The starting design is an antibody Fv modelled against succinate dehydrogenase assembly factor 2 from Succinimonas. It sits across a patch of helices and adjoining loops, using all three heavy-chain CDRs and the first and third light-chain CDRs. All structures and outcomes here are computed predictions, and none has been tested by experiment.

Target: MITAGRLDSLRWQSRRGMKEIDLMLEPFVNRHIPELPDETVALYEKLLMCSDLELVRYLLRNVVPGDPELREIVELVISCHRKDFPDSAQGLE

Starting design: VH: EVQLVESGGGLVQPGGSLRLSCAASGFTFGDYFMHWVRQAPGKGLEWVAYILSRRNSTDYADSVKGRFTISADTSKNTAYLQMNSLRAEDTAVYYCARYPVLLTDGGVDYLDYWGQGTLVTVSS VL: DIQMTQSPSSLSASVGDRVTITCRASQDINNELAWYQQKPGKAPKLLIYSASSLQSGVPSRFSGSGSGTDFTLTISSLQPEDFATYYCQQDQQLPWTFGQGTKVEIK

The predicted pose of the binder on its target:
């Protein structure tokens, strides 16, 4: 169960100042992180430690991370985005 | 026409400092990661650092962390590499290159435009 | 860091020859590999990206193949303008790293 302080920190870190990335991370941290187990929250914290260049590549360019933990959380973020915004630029799926 | 022009190279003593510039034109500067890549004489290429100017996002190779600082002035469409505590092994041609935040029409993930390079020589 | 090892370090070839250069990554990089050509005094020029995709304006005699850890650049019929040094680069993760280069010289 995530604390309010930890969640606020993650919300702050999820705002990268890149519109395309923020549209994926802000809904994820606001809608999904509060209900995820601590193990998954730790993976998200690891993802947020990536450089902005790495985030662009993983989230926008579908580069598969070599690190299995990063791969797991990237897949979850993308999956949640598709579920949350099924009519977005990704079209029908 | 996309252009990247490096300047500021020269001869400097060990322990000295030098500031390189990369003046960009022909594209929206804030839409690209600007990279520095260097090549020692007769050697291969080494990635040095990047900046995304619109949010001052940076990262560095371990070999230069704590000594080099990348920065940008978006009003001048220019990236800078401040090099401090220079060592003989920093002697190289320094190239700047760009990498897109978003792919455009048929775009690809690559360093598509490079400048001509500027030579830094660190010698007593 | 991911180490990139090219082979050979240099080779001599004649116009018309088929040239093959290999690049090995120290860990799985999927298809996140680029090939560059560099002539003396010039900046590198991108030839191949994503292991096998040909950059716009690059002659079709250049091709790339491979995935995972083992990659190949092939020049099907060497031309006079192809005498240069070739570098592979992984872009799977930072720091981006390059092979040490393969110099292709005229025989």
């Amino acid at each position: 169960m995530i604390t309010a302080g930890r969640l606020d920190s993650l919300r702050w870190q999820s705002r990268r100042g890149m519109k395309e990335i923020d549209l994926m991370l802000e809904p994820f941290v606001n809608r999904h992180i509060p209900e995820l187990p601590d193990e998954t929250v730790a993976l998200y914290e690891k993802l947020l430690m990536c450089s902005d260049l790495e985030l662009v590549r993983y989230l926008l360019r579908n580069v598969v991370p070599g690190d299995p933990e990063l791969r797991e959380i990237v897949e979850l973020v993308i999956s949640c985005h598709r579920k949350d915004f099924p009519d977005s630029a990704q079209g029908l799926e | 026409e996309v252009q990247l022009v490096e300047s500021g190279g020269g001869l400097v003593q060990p322990g000295g400092s030098l500031r390189l510039s990369c003046a960009a034109s022909g594209f929206t500067f804030g839409d690209y990661f600007m990279h520095w890549v260097r090549q020692a004489p007769g050697k291969g290429l080494e990635w040095v650092a990047y900046i995304l100017s619109r949010r001052n996002s940076t990262d560095y190779a371990d070999s230069v962390k704590g000594r080099f600082t990348i920065s940008a002035d978006t009003s001048k469409n220019t990236a800078y590499l401040q090099m401090n505590s220079l060592r003989a092994e920093d002697t190289a041609v320094y190239y700047c290159a760009r990498y897109p935040v978003l792919l455009t029409d048929g775009g690809v993930d690559y360093l598509d435009y490079w400048g001509q390079g500027t030579l830094v020589t660190v010698s007593s | 860091d991911i180490q990139m090892t090219q082979s050979p370090s240099s080779l001599s070839a004649s116009v018309g020859d088929r040239v093959t250069i290999t690049c090995r990554a120290s860990q799985d990089i999927n298809n996140e590999l680029a090939w560059y050509q560099q002539k003396p005094g010039k900046a590198p020029k991108l030839l191949i990206y994503s292991a096998s995709s040909l950059q716009s304006g690059v002659p079709s005699r250049f091709s790339g193949s491979g995935s995972g850890t083992d990659f190949t650049l092939t020049i099907s019929s060497l031309q006079p303008e192809d005498f240069a040094t070739y570098y592979c680069q992984q872009d799977q993760q930072l720091p981006w790293t390059f092979g040490q280069g393969t110099k292709v010289e005229i025989k």

Binder residues carry the prefix H: or L: for the heavy or light chain and are numbered sequentially along each; target residues have no prefix. H:Phe33, H:Tyr50, H:Tyr99, L:Leu94 and L:Trp96 gather around Leu53. H:Asp109, L:Glu32 and L:Asp91 form salt bridges with Arg57, and H:Asp109 also pairs with Arg61. To one side CDR-H2 meets the stretch from Arg16 to Glu20, while L:Gln92 hydrogen-bonds to the backbone of Val64.

The mutant H:L103F/L:Q92K is predicted to be strongly deleterious. It replaces a leucine resting on Arg61 with a larger ring, and the glutamine bonded to Val64 with a cation. The mutant cannot be placed reliably on the target, so its contacts offer no explanation, and the starting design is kept.

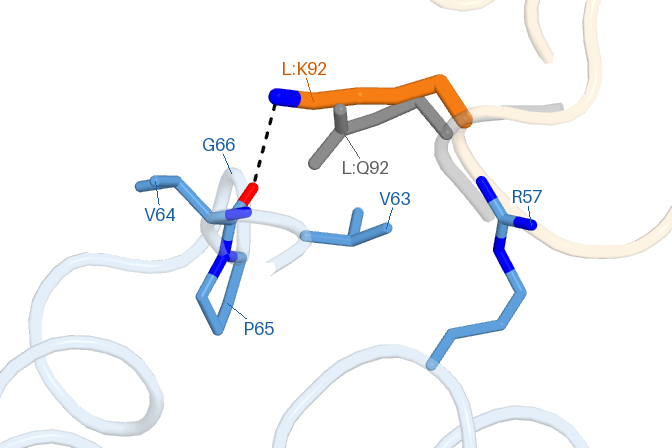
L:Q92K beside target Arg57 and Val63 to Gly66, with the old side chain in gray, the new one in orange and target residues in blue. Throughout, dashed lines are the polar contacts of just the one model drawn; some don't hold up in repeat predictions, and the text doesn't count them.

H:L103I/L:D91E is predicted to be neutral. H:Ile103 lies against Arg61 as the leucine does. L:Glu91 keeps the salt bridge and backbone hydrogen bond to Arg57, though it no longer packs against that residue. Both changes preserve the chemical class of the side chain, which probably explains the tolerance. Neither is carried forward.

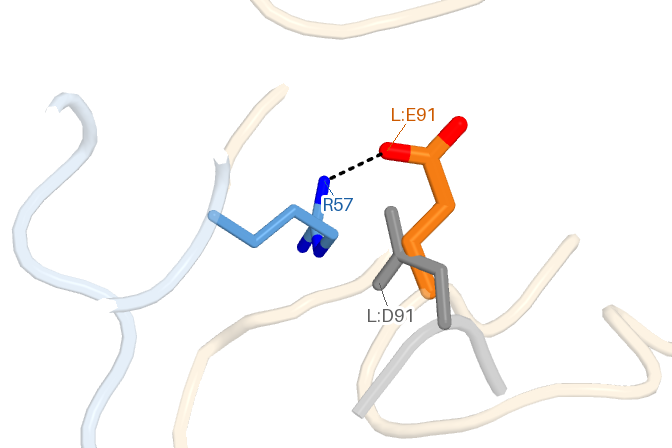
L:D91E next to target Arg57.

The single change H:R55K is predicted to be beneficial. In CDR-H2, the arginine touches Arg16 and Gly17 and hydrogen-bonds to the Arg16 backbone. Lysine keeps that bond and adds a salt bridge with Asp52, which plausibly outweighs its closeness to the positive charge of Arg16. Elsewhere, H:Val101 gains contact with Met18 and Glu20, while H:Tyr50 lets go of Ser51 and Asp52. This mutant becomes the best design so far.

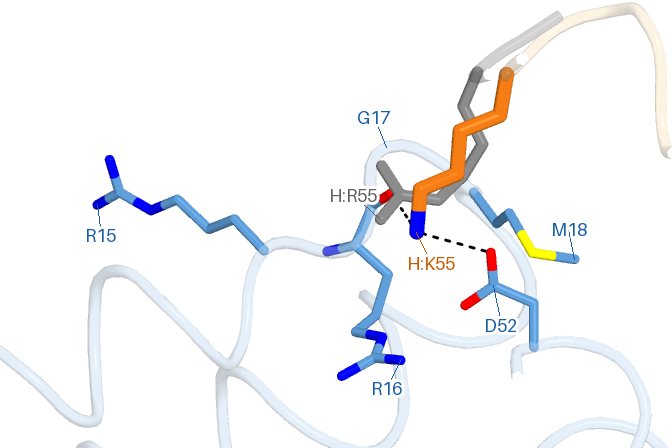
H:R55K with target Arg15 to Met18 and Asp52.

On that background, H:F33L/H:L52V is predicted to be deleterious and is dropped. The phenylalanine in CDR-H1 spans Asp52, Leu53 and Val56, whereas leucine reaches only Leu53. H:Val52 still touches Met18. Reduced coverage by the smaller residue at position 33 is a likely cause, although the two changes are not separated.

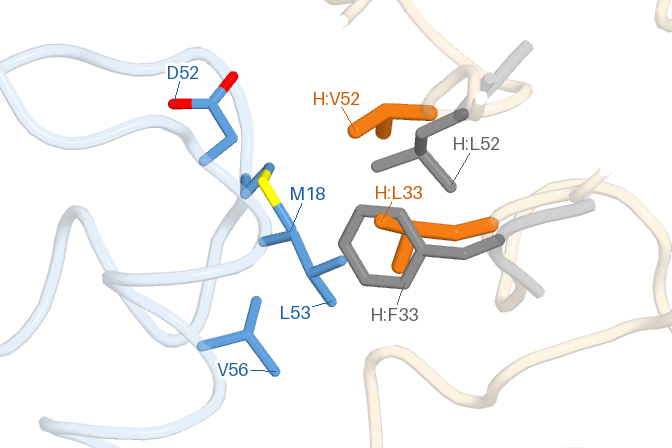
H:F33L/H:L52V with target Met18, Asp52, Leu53 and Val56.

For L:Q92Y, the predicted effect is deleterious. Tyrosine retains the glutamine's hydrogen bond to the Val64 backbone, and it also bonds to and packs against Gly66. These contacts do not explain the loss, and they show that added interactions need not improve an interface. The glutamine stays.

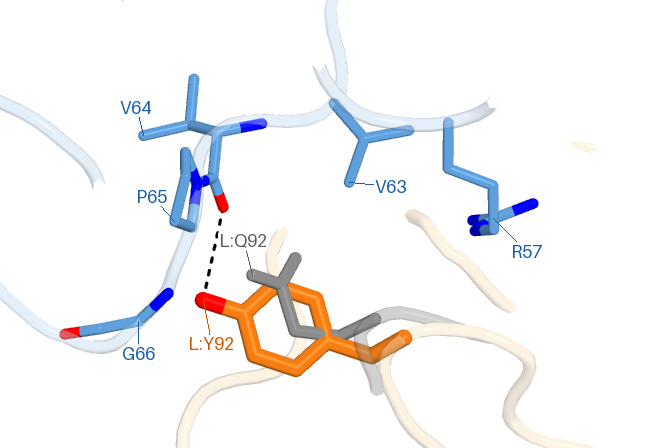
L:Q92Y alongside target Arg57 and Val63 to Gly66.

H:L103F/H:D109N, a pair of changes in CDR-H3, is predicted to be deleterious. H:Phe103 maintains the contact with Arg61. H:Asn109 hydrogen-bonds to Arg61 but cannot form the aspartate's salt bridges with Arg57 and Arg61, and H:Tyr99 loses its own bond to Arg61. A neutral amide is probably a poor substitute for a carboxylate between arginines, though the phenylalanine may contribute. The mutant is set aside.

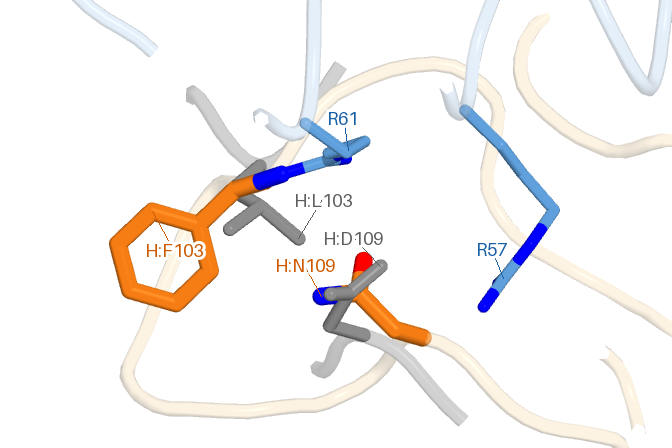
H:L103F/H:D109N with target Arg57 and Arg61.

The mutant H:P100F/L:W96F is predicted to be beneficial. H:Pro100 engages Arg61 through a backbone hydrogen bond, whereas phenylalanine packs against it, an arrangement that generally suits an aromatic ring and an arginine. L:Phe96 touches Leu53 as the tryptophan does. Further off, L:Asp28 gains a salt bridge with Arg71 and L:Gln92 bonds to Tyr58, while H:Phe33 loses Asp52 and Val56 and H:Lys55 loses its bond to Arg16. The gain cannot be assigned to either change alone, and both join H:R55K in the best design so far.

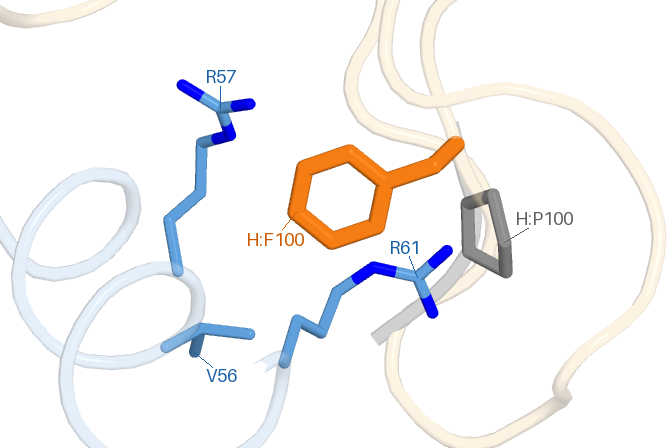
H:P100F with target Val56, Arg57 and Arg61.

A strongly deleterious effect is predicted for H:S57K/L:Q92W. Beforehand, H:Ser57 hydrogen-bonds to Asp52, and L:Gln92 bonds to Tyr58 and the backbones of Val64 and Gly66. No dependable model of the mutant complex emerges. Bulkier side chains may fit these polar sites poorly, and neither is retained.

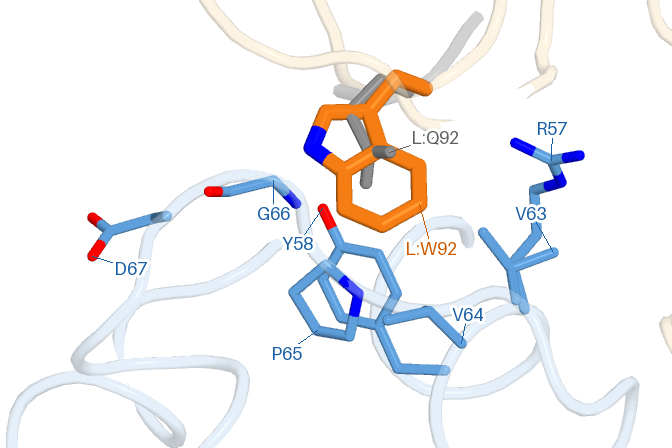
L:Q92W laid onto the earlier design's pose, with target Arg57, Tyr58 and Val63 to Asp67.

H:F33L/L:L94H is predicted to be strongly deleterious. In the parent, H:Phe33 contacts Leu53, and L:Leu94 lies against Glu54 and bonds to it through its backbone. The mutant's position is too uncertain for contacts to be read. Leucine at H:33 has now appeared in two unfavorable pairs, which suggests a preference for the ring without proving it. The parent is kept.

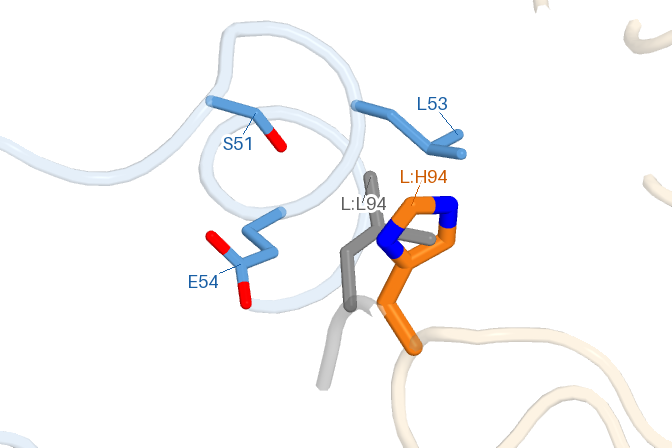
L:L94H near target Ser51, Leu53 and Glu54.

The combination H:V101A/L:Q93R is predicted to be beneficial. Valine and alanine at H:101 both merely graze Arg61. L:Gln93 makes only marginal contact with Glu54 and Tyr58, but arginine forms a salt bridge with Glu54 and packs against it and Leu70. A long cationic side chain suits an acid with a hydrophobic neighbor, so the arginine is the likelier contributor, though it is not tested alone. In addition, H:Phe33 regains Val56, H:Lys55 pairs with Glu20 and L:Asp28 touches Gly66. Both changes enter the best design so far.

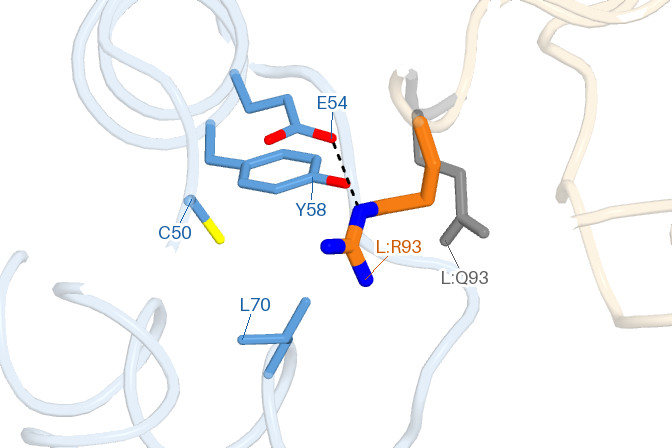
L:Q93R among target Cys50, Glu54, Tyr58 and Leu70.

With H:D109S/L:L94F, the predicted outcome is strongly deleterious. Serine scarcely reaches Arg57 and Arg61, so the aspartate's salt bridges disappear. L:Phe94 extends the leucine's contact with Glu54 to Ser51 and Leu53, while L:Arg93 stops packing against Glu54. The added nonpolar contact apparently does not make up for the missing charge, and the mutant is discarded.

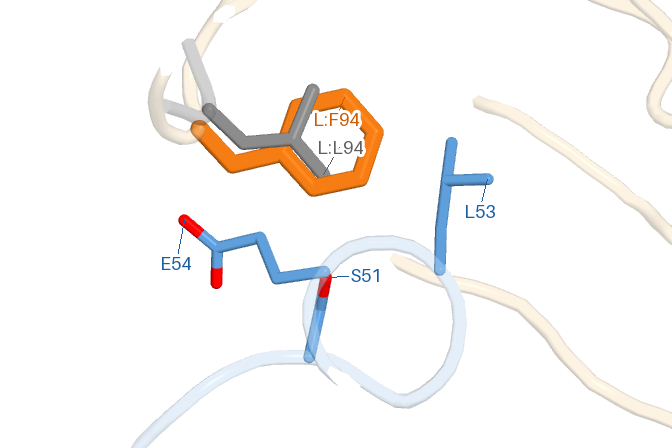
L:L94F with target Ser51, Leu53 and Glu54.

H:Y99R/H:G107S is predicted to be deleterious. The tyrosine lies against Leu53 and Arg57 and hydrogen-bonds to the latter. Arginine gives up both Leu53 and that bond, and it puts a positive charge beside Arg57. H:Ser107 gains a backbone hydrogen bond to Arg61, which the glycine only brushes, but repulsion and lost packing probably dominate. Neither change is kept.

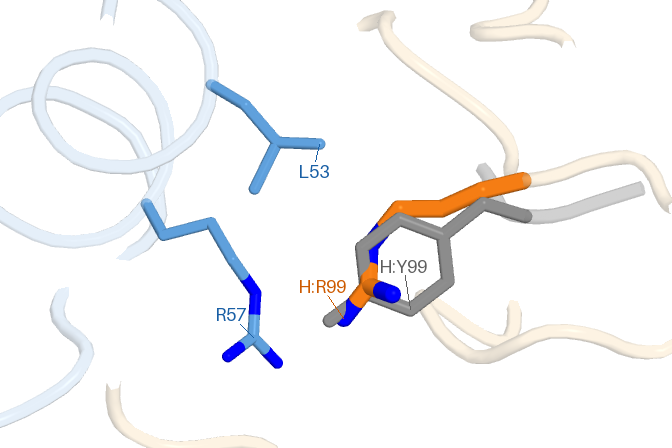
H:Y99R beside target Leu53 and Arg57.

The mutant H:F100P/L:E32Q is predicted to be strongly deleterious. In the best design so far, H:Phe100 covers Val56, Arg57 and Arg61, and restoring proline leaves only a backbone hydrogen bond to Arg61. L:Gln32 still touches Val63 but lacks the salt bridge to Arg57. H:Leu102 also loses Met18 and Val56. Each change removes a partner of Arg57, so both may contribute, and both are rejected.

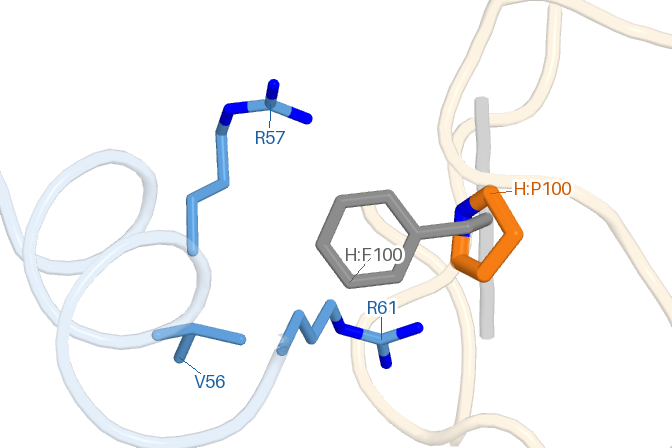
H:F100P with target Val56, Arg57 and Arg61.

On its own, H:F33H is predicted to be strongly deleterious. Phenylalanine rests on the aliphatic side chains of Leu53 and Val56, and with histidine the complex cannot be modelled with confidence. Taken with the leucine mutants, this suggests that the site needs both size and hydrophobicity, which a smaller polar ring cannot supply. H:Phe33 remains.

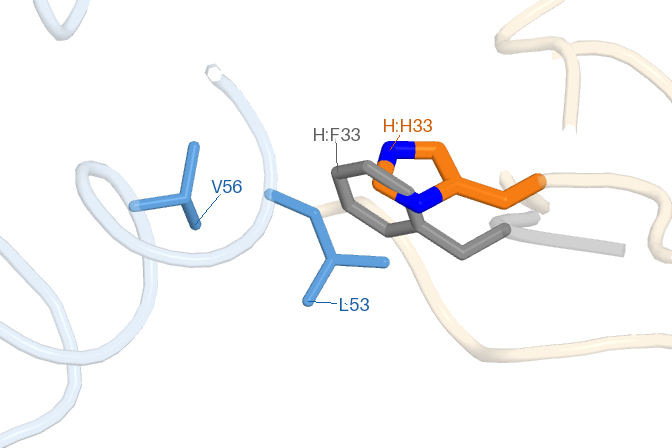
H:F33H next to target Leu53 and Val56.

For H:F100P/L:R93N, the prediction is strongly deleterious. Proline hardly contacts Arg61 and loses the ring's packing against Val56 and Arg57, and H:Leu102 again leaves Met18 and Val56. L:Asn93 hydrogen-bonds to Tyr58 but forfeits the arginine's salt bridge with Glu54 and its contact with Leu70. Losses on both chains probably add up, and the mutant is not carried forward.

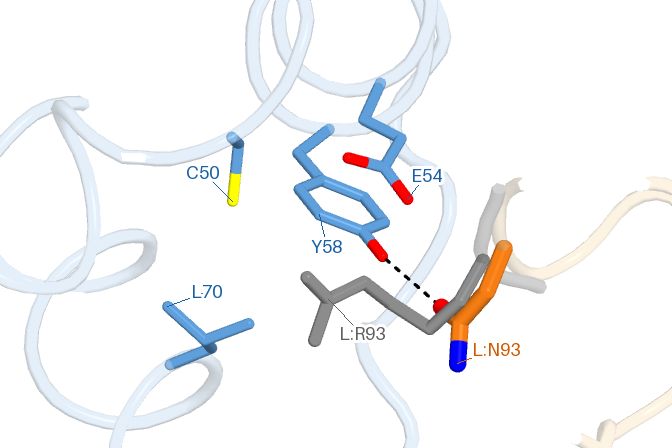
L:R93N among target Cys50, Glu54, Tyr58 and Leu70.

H:D109G/L:E32K is predicted to be strongly deleterious. It removes the carboxylate that bridges Arg57 and Arg61 and reverses the charge of another partner of Arg57. No trustworthy placement is found, but the result agrees with the other mutants that remove acids from these positions. The best design so far is unchanged.

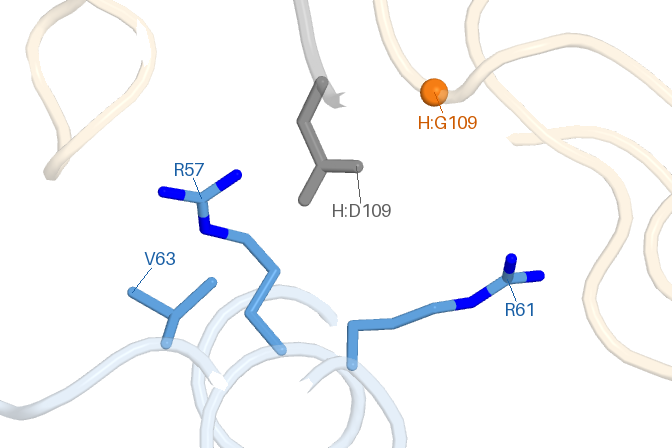
H:D109G with target Arg57, Arg61 and Val63.

The best design overall carries H:R55K/H:P100F/H:V101A/L:Q93R/L:W96F. Its interface is modelled with confidence and is predicted to be far better than that of the starting design.

Final design: VH: EVQLVESGGGLVQPGGSLRLSCAASGFTFGDYFMHWVRQAPGKGLEWVAYILSRKNSTDYADSVKGRFTISADTSKNTAYLQMNSLRAEDTAVYYCARYFALLTDGGVDYLDYWGQGTLVTVSS VL: DIQMTQSPSSLSASVGDRVTITCRASQDINNELAWYQQKPGKAPKLLIYSASSLQSGVPSRFSGSGSGTDFTLTISSLQPEDFATYYCQQDQRLPFTFGQGTKVEIK

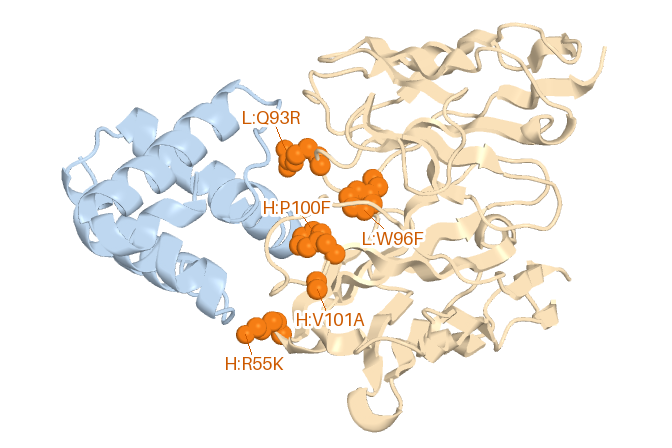
The whole final complex, with the target in pale blue, the binder in pale orange and the side chains that differ from the start as orange spheres.

Against this target, the predictions favor a binder that surrounds Arg57 and Arg61 with acids and aromatic rings. The carboxylates belong at H:109, L:32 and L:91, the last of which tolerates aspartate or glutamate, and the rings are those of H:Tyr99 and H:Phe100. The hydrophobic patch of Leu53 and Val56 is best met by phenylalanine at H:33. Positive charge is favored where it reaches target acids, as L:Arg93 does at Glu54 and H:Lys55 at Glu20 or Asp52. Polar residues of modest size suit the remaining sites, with L:Gln92 bonding to Tyr58 and the Val64 backbone, and H:Ser57 to Asp52.

The predictions disfavor removing the acids around the target's arginine pair, placing a cation beside Arg57, returning H:100 to proline, making H:33 smaller or more polar, and putting a bulky aromatic at L:92. The preferences for H:Phe33, H:Lys55 and L:Gln92 rest on single changes, while the others are inferred from paired changes and their modelled contacts.